# Charge and nonpolar surface in a minibinder for the toxin RelE

Lysine and arginine present a binder with a choice: their charged tips can pair with carboxylates, while their hydrocarbon stems can lie against nonpolar groups. Either contact must repay the cost of displacing water. The site considered here, on the addiction module toxin RelE from the Microgenomates group, posed this problem across helices, strands and loops, where basic residues mingled with aliphatic and polar ones.

Target sequence: MYYVAASGHIPVADFLNAAGPKIKSKALRILMHVEEYGLHAVISHIKKLSGTPIWEIRILGTDSVRILFITEIDKHVLLLHAFYKKTQKTPAKDIAVALNRLDEYRGRT

Starting 91-residue minibinder: MDKEIKLSKQFKEDMLNYLRSKSPEARKAAFEAMKKYGILEKKKKLFGLSEEAVFNALLDGLEEAYDTWLEEGGDEDNPDEFYDILDDFFN

Here is the predicted structure of the unmutated complex.
């Protein structure tokens, strides 16, 4: 499931469409495995960001892509943010974007 | 806290030695290297899996990364680019 901004923009979907079919296909294949088999099926592609509820999917290739997500119930994932990673550590700005979107999402009641 | 795991050159060589040879000796060296860095224990706790299951999954992912690197034009005679990929893979 994609995070949808109040404006109707879908940031992760827009990012993957702009990144091109090769990166998009790799990302969707990993996400299909998560939905069908759970996080255990993609151990080598994911990590947990310490001190947050955020997980990170790694799409290896010429340009390293990362997708920040949460999982809540029944192996459903909420895709919050995608970016090109230029350093080994996830930038604080990208973590903040994902956390702000999560807070906004959870406030929708 | 998400701190970068600083991988030694020897660790990276142990990974590459396994990927090139697939020998039992290189496999054991890769296991001991990952164990020494706490990589296996961290993933074991996170996913509730055995140490061996975590190790096998990580090796499978490394093989995929190595094959992808070669397919995209990686130079086996100049592994520095793959060493950067290893830093990314484990971080």
């Amino acid at each position: 499931m994609y995070y949808v901004a109040a404006s109707g923009h879908i940031p992760v979907a827009d990012f993957l469409n702009a990144a091109g079919p090769k990166i998009k296909s790799k990302a969707l294949r990993i996400l299909m495995h998560v939905e069908e088999y759970g996080l255990h099926a993609v151990i080598s592609h994911i990590k947990k960001l310490s001190g947050t509820p955020i997980w990170e999917i790694r799409i290896l290739g010429t340009d390293s892509v990362r997708i920040l997500f949460i999982t809540e119930i029944d192996k459903h994932v909420l895709l919050l943010h995608a970016f090109y990673k230029k350093t080994q550590k996830t930038p604080a700005k990208d973590i903040a974007v994902a956390l702000n979107r999560l807070d906004e999402y959870r406030g929708r009641t | 806290m998400d701190k970068e795991i600083k991988l030694s050159k020897q660790f990276k060589e142990d990974m590459l030695n396994y990927l090139r040879s697939k020998s039992p000796e290189a496999r054991k060296a890769a296991f001991e290297a990952m164990k020494k860095y706490g990589i296996l224990e961290k993933k074991k706790k996170l996913f509730g899996l055995s140490e061996e299951a975590v190790f096998n999954a990580l090796l499978d992912g490394l093989e995929e990364a190595y094959d992808t690197w070669l397919e995209e034009g990686g130079d086996e005679d100049n592994p520095d680019e793959f060493y950067d990929i290893l830093d990314d893979f484990f971080n």

All structures and effects on binding came from a computational model, and none was measured. Each trial altered the best design so far, called the reference, and was compared with it.

## 1. Glutamate 64 to tryptophan

Replacing glutamate 64 with tryptophan, in the binder's fourth helix, was predicted to be deleterious. The carboxylate had formed a salt bridge with target Arg29, whereas the indole lay against target Arg29, Ile30 and His45. Binder Phe47 also lost touch with target His40. In this setting, the added surface apparently did not repay the lost interactions, and the starting design remained the reference.

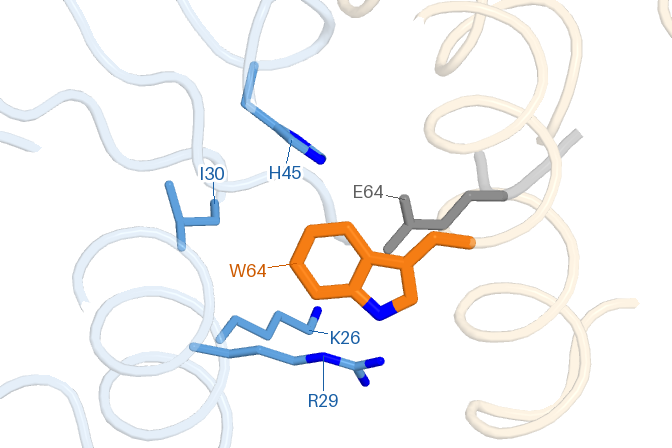
Glutamate 64 to tryptophan near target Lys26, Arg29, Ile30 and His45, with the old side chain gray, the new one orange and target residues blue. Only one of the repeated predictions is pictured each time, with dashes for its possible hydrogen bonds; a bond that most other predictions lack is treated as absent in the text.

## 2. Methionine 1 to asparagine

Changing methionine 1 to asparagine, in the binder's terminal loop, increased predicted affinity. Both side chains only grazed target Ser50, and binder Ala57 lost its contact with target Ile43. A polar amide may suit an exposed terminus, but the contacts did not explain the gain. Asn1 entered the reference.

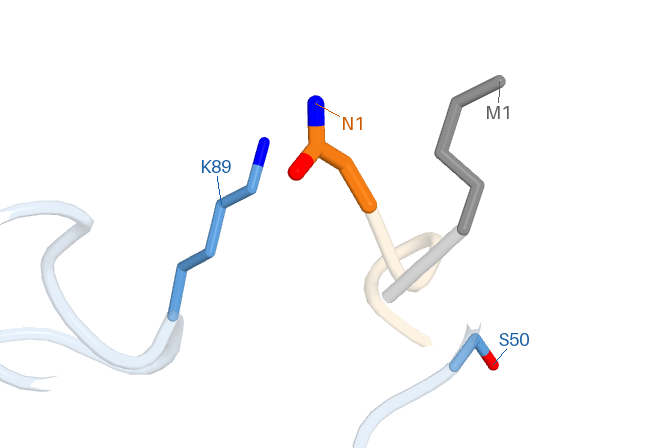
Methionine 1 to asparagine, with target Ser50 and Lys89.

## 3. Phenylalanine 47 to tryptophan

The replacement of phenylalanine 47 with tryptophan, in the third helix, was strongly disfavored by the calculation. Both rings met the same largely hydrophobic patch: target Leu39, His40, Ile43, Ile46 and Trp55. Although contacts appeared elsewhere, binder Lys43 lost its hydrogen bonds to the backbone of target Ile43 and Ile46. The larger ring may have fitted this patch less comfortably, and it was not kept.

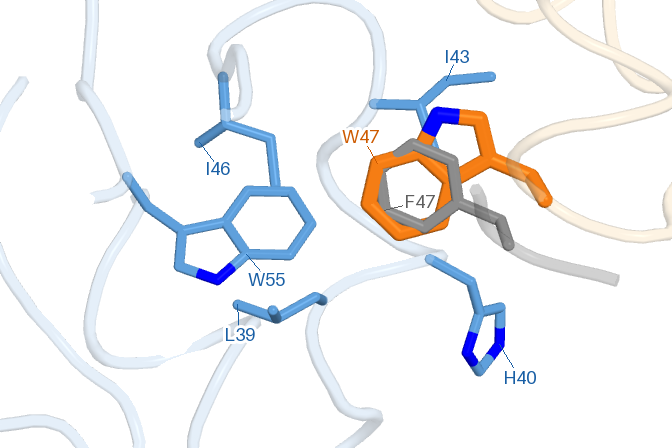
Phenylalanine 47 to tryptophan, with target Leu39, His40, Ile43, Ile46 and Trp55.

## 4. Glutamate 64 to tryptophan

With Asn1 in place, changing glutamate 64 to tryptophan was expected to reduce affinity sharply. The salt bridge to target Arg29 gave way to packing against target Lys26, Arg29, Ile30 and His45. Binder Glu72 also lost its ion pair with target Lys22, which may have deepened the penalty. The reference stood.

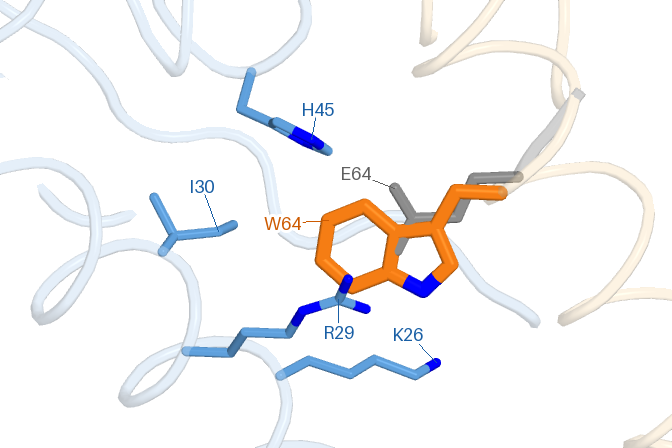
Glutamate 64 to tryptophan, with target Lys26, Arg29, Ile30 and His45.

## 5. Aspartate 88 to glutamate

Lengthening aspartate 88 to glutamate, in the fifth helix, was predicted to be neutral. Either acid rested on target Leu60, hydrogen-bonded to target Ser64 and paired with target Arg66. The site thus seemed to tolerate an extra methylene when the carboxylate was preserved. Aspartate was retained.

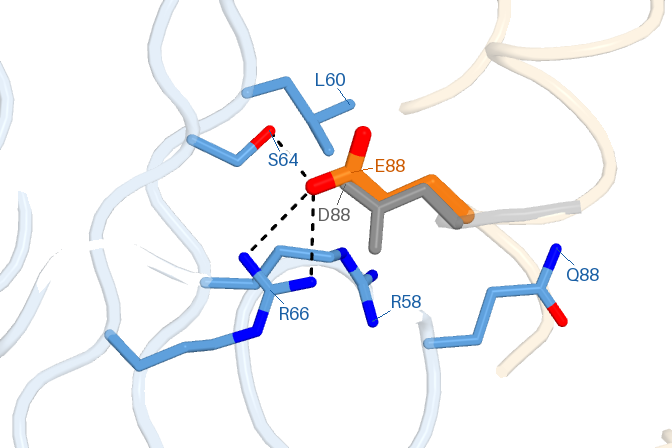
Aspartate 88 to glutamate, with target Arg58, Leu60, Ser64, Arg66 and Gln88.

## 6. Threonine 68 to aspartate

Converting threonine 68 to aspartate, in the fourth helix, was favored by the calculation. Like threonine, the aspartate only brushed target Lys26. Elsewhere, binder Ala57 regained target Ile43, binder Glu64 hydrogen-bonded to target His45, and the backbone of binder Asn91 bonded to target Arg66. Negative charge beside a basic helix plausibly helped even without a direct salt bridge. Asp68 joined the reference.

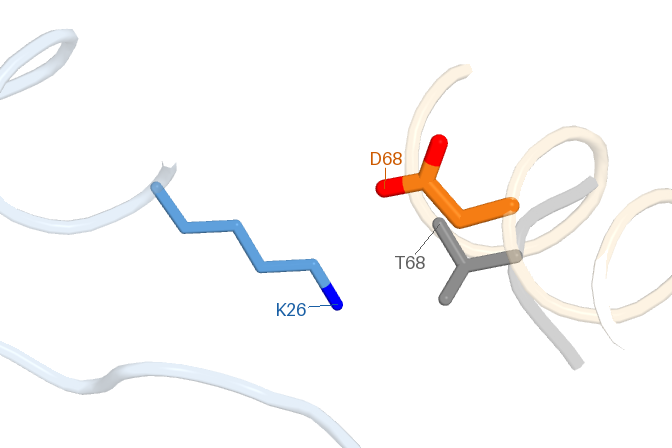
Threonine 68 to aspartate, with target Lys26.

## 7. Phenylalanine 47 to tryptophan

When phenylalanine 47 was changed to tryptophan in the new reference, predicted affinity decreased steeply. Phenylalanine had touched target Leu39, Ile43, Ile46 and Trp55, but the indole reached only target Ile43 and Ser44. Binder Lys43 again lost its hydrogen bonds to the target backbone. Leaving much of the hydrophobic patch seemed to bring too little in return, and Phe47 stayed.

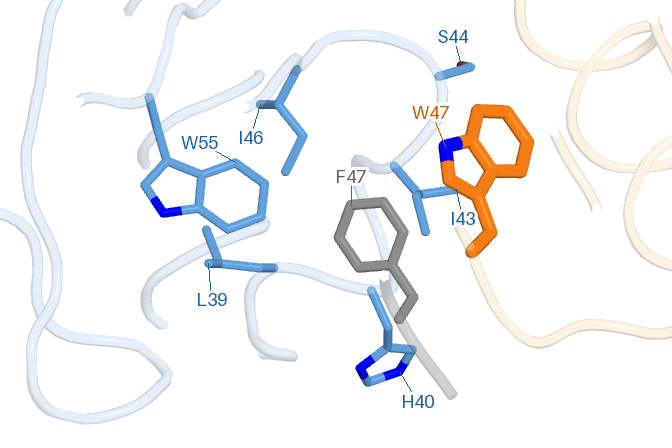
Phenylalanine 47 to tryptophan, with target Leu39, His40, Ile43, Ser44, Ile46 and Trp55.

## 8. Glutamate 64 to tryptophan

Alongside Asp68, the replacement of glutamate 64 with tryptophan was disfavored by the calculation. The ion pair with target Arg29 and hydrogen bond to target His45 were exchanged for packing on target Arg29, His33 and His45. Binder Asp68, one helical turn away, took over the salt bridge and settled against target Lys26. This compensation was apparently insufficient, and the reference was unchanged.

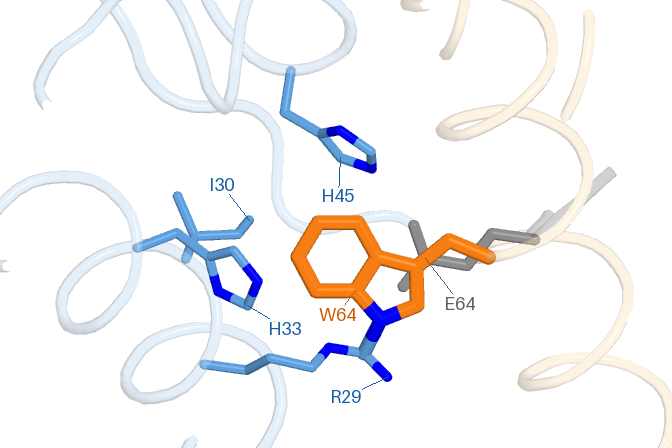
Glutamate 64 to tryptophan, with target Arg29, Ile30, His33 and His45.

## 9. Lysine 43 to tyrosine

Changing lysine 43 to tyrosine, in the third helix, was expected to reduce affinity. The lysine had hydrogen-bonded to the backbone of target Ile43 and Ile46, though it lay near the like charge of target Arg58. Tyrosine leaned on target Ile43 and hydrogen-bonded to that arginine, while binder Phe47 lost target Leu39. Relief of repulsion perhaps counted for less than the contacts surrendered. Lysine was kept.

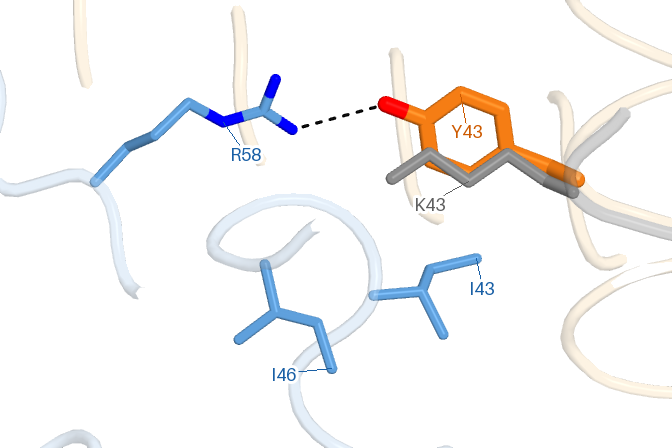
Lysine 43 to tyrosine, with target Ile43, Ile46 and Arg58.

## 10. Phenylalanine 47 to tryptophan and glutamate 64 to tryptophan

Changing phenylalanine 47 to tryptophan together with glutamate 64 to tryptophan was predicted to be beneficial. Binder Trp47 traded the broader hydrophobic patch for target Ile43 and Ser44. Binder Trp64 covered target Arg29, His33 and His45, leaving binder Asp68 to pair with the arginine. The backbone of binder Ala57 gained a hydrogen bond to target Ser44, while binder Asp2 lost contacts with target Ser50.

Each replacement alone had been disfavored in this same reference, so the gain belonged to the pair. The rings may jointly have supported a slightly different seating on the target, although their own contacts, unchanged from trials 7 and 8, did not explain the reversal. Both were carried forward.

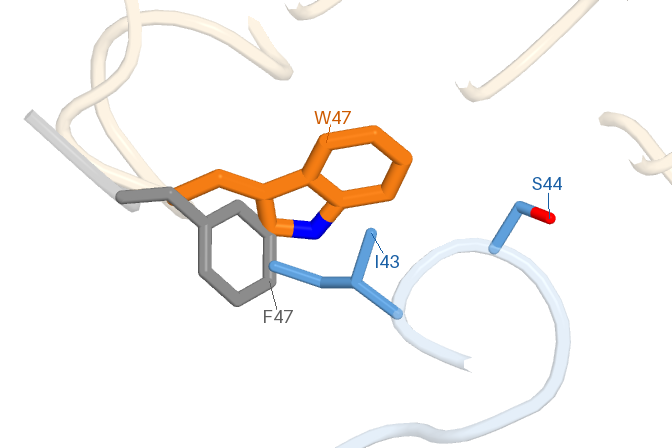
Phenylalanine 47 to tryptophan, with target Ile43 and Ser44 and the old binder laid onto the new pose.

## 11. Phenylalanine 89 to methionine

Predicted affinity decreased when phenylalanine 89, in the fifth helix, was changed to methionine. The new residue still touched target Ser44 and Leu60 and added a backbone hydrogen bond to target Arg58. However, binder Glu81 lost its hydrogen bond to target Thr62, binder Asp88 lost its ion pair with target Arg58, and binder Trp47 shifted off target Ser44. The rigid ring may have positioned this helix better than a flexible thioether, and it was retained.

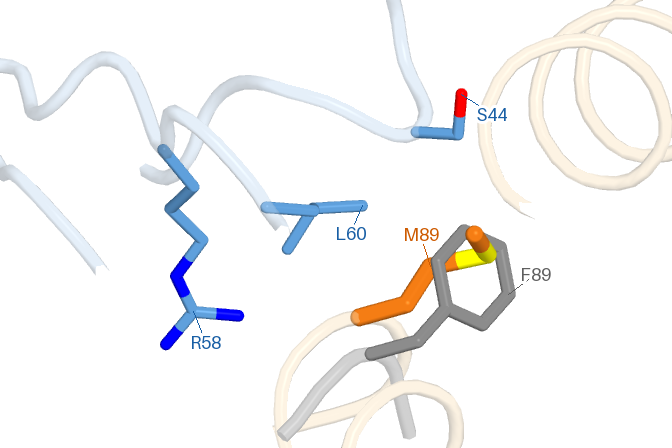
Phenylalanine 89 to methionine, with target Ser44, Arg58 and Leu60.

## 12. Tryptophan 47 to valine

Shrinking tryptophan 47 to valine was predicted to be highly deleterious. Valine reached target Ile43 but not Ser44. The hydrogen bond from binder Ala57 to target Ser44 disappeared, as did the salt bridge from binder Asp88 to target Arg58. Binder Lys43 regained bonds to the target backbone, yet the arrangement containing Trp64 seemed to need the larger partner at position 47. The reference held.

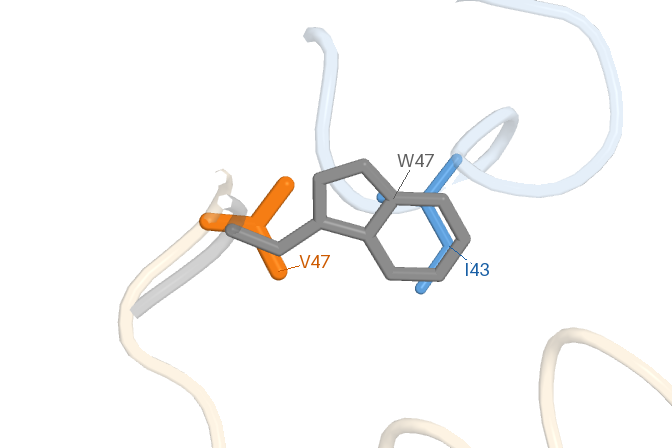
Tryptophan 47 to valine, with target Ile43 and the old binder laid onto the new pose.

## 13. Tryptophan 47 to leucine and tryptophan 64 to asparagine

The calculation strongly disfavored changing tryptophan 47 to leucine together with tryptophan 64 to asparagine. The binder shifted on the target: its Leu47 touched target Ile43 and Trp55, and its Asn64 found no stable partner. Binder Asp68 lost target Lys26 and Arg29, and binder Ala57 lost its bond to target Ser44. The penalty could not be apportioned between the replacements, and neither was kept.

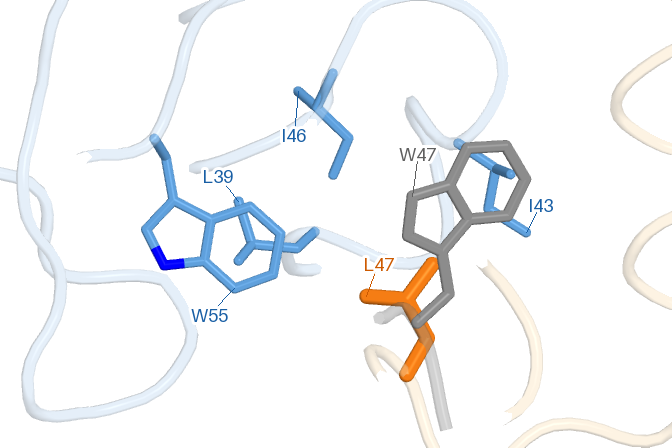
Tryptophan 47 to leucine, with target Leu39, Ile43, Ile46 and Trp55 and the old binder laid onto the new pose.

## 14. Aspartate 88 to alanine

Truncating aspartate 88 to alanine was expected to reduce affinity greatly. In the reference, the acid paired with target Arg58, Arg66 and Lys85, hydrogen-bonded to target Ser64 and lay against target Leu60. Alanine preserved only a backbone hydrogen bond to target Arg58. Given the earlier tolerance of glutamate, this basic cluster appeared to require a carboxylate more than a particular chain length. Asp88 remained.

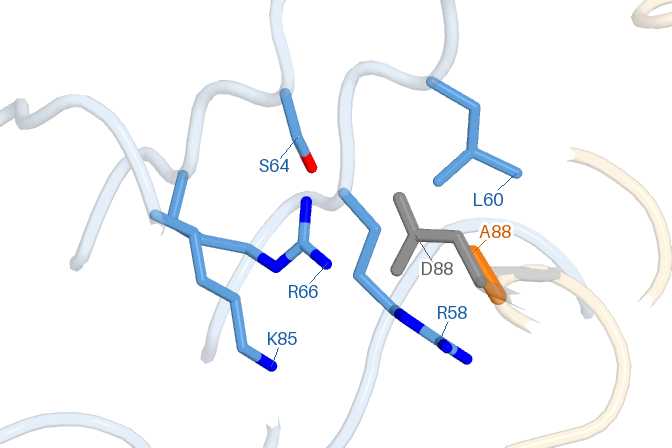
Aspartate 88 to alanine, with target Arg58, Leu60, Ser64, Arg66 and Lys85.

## 15. Aspartate 68 to tyrosine

A large decrease in predicted affinity followed the change of aspartate 68 to tyrosine. The phenol lay against target Lys26 and Arg29, but a hydrogen bond replaced the salt bridge to the arginine. Binder Ile85 also lost target Leu60. Since aspartate had also outperformed threonine, charge probably mattered more here than a hydroxyl or added surface. The reference was unchanged.

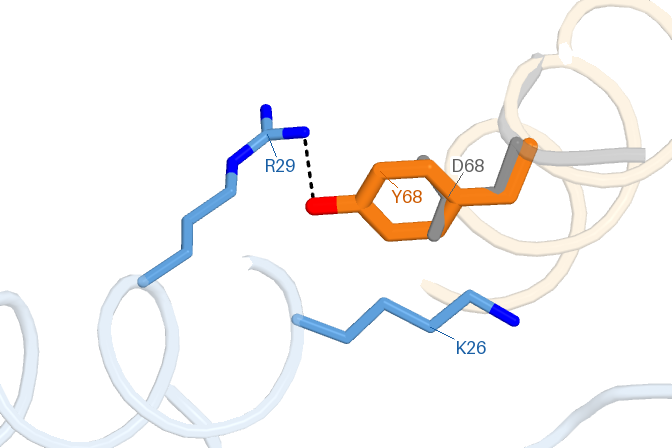
Aspartate 68 to tyrosine, with target Lys26 and Arg29.

## 16. Glutamate 72 to glycine and asparagine 91 to isoleucine

Changing glutamate 72 to glycine, in the fourth helix, and the terminal asparagine 91 to isoleucine was predicted to be strongly deleterious. Glycine gave up a salt bridge to target Lys26 and packing on target Lys22, offering only a backbone hydrogen bond to the latter. Isoleucine kept the backbone bond to target Arg58 and added contact with target Gln88. Lost charge and glycine's poor helix propensity were plausible causes, but neither replacement was isolated. Both were discarded.

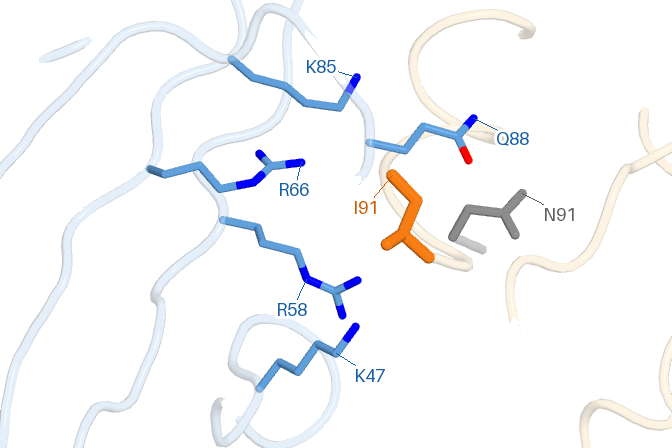
Asparagine 91 to isoleucine, with target Lys47, Arg58, Arg66, Lys85 and Gln88.

## 17. Glutamate 72 to glutamine and aspartate 88 to glycine

Replacing glutamate 72 with glutamine and aspartate 88 with glycine was heavily disfavored by the calculation. The two acids had engaged target Lys26 and the target's Arg58, Arg66 and Lys85 cluster, respectively. Without them the model could not place the binder reliably, so no new contacts could be assigned. Trial 14 suggested that losing Asp88 could account for much of the penalty, leaving the share of Gln72 uncertain. Neither replacement was kept.

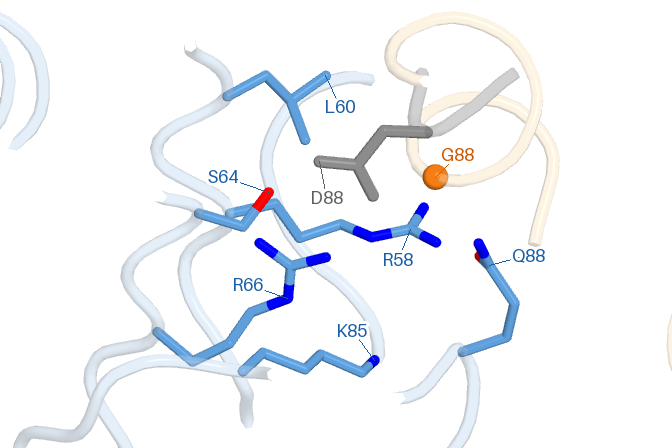
Aspartate 88 to glycine, with target Arg58, Leu60, Ser64, Arg66, Lys85 and Gln88.

## The resulting design and the demands of the site

The best design was that of trial 10, carrying Asn1, Trp47, Trp64 and Asp68. Its interface was modelled with confidence, and its predicted affinity far exceeded that of the starting design.

Final sequence: NDKEIKLSKQFKEDMLNYLRSKSPEARKAAFEAMKKYGILEKKKKLWGLSEEAVFNALLDGLEWAYDDWLEEGGDEDNPDEFYDILDDFFN

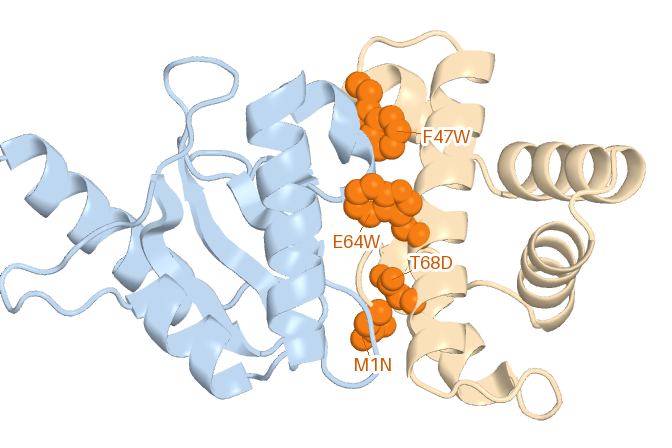
The final complex, with the target pale blue, the binder pale orange and the side chains that differ from the start as orange spheres.

The predictions favored carboxylates facing both basic regions of the target. Binder position 88 called for an acid at target Arg58, Arg66 and Lys85, and position 68 for aspartate at target Arg29. Binder Glu72, paired with target Lys26, was probably useful too, though it was never altered alone.

The calculation also favored aromatic residues: binder Phe89 against target Ser44 and Leu60, Trp47 against target Ile43 and Ser44, and Trp64 over target Arg29, His33 and His45, with Asp68 supplying the neighboring charge. The predictions argued against neutralizing the acids at 68 and 88, putting small or flexible side chains in place of these rings, and introducing either tryptophan without the other.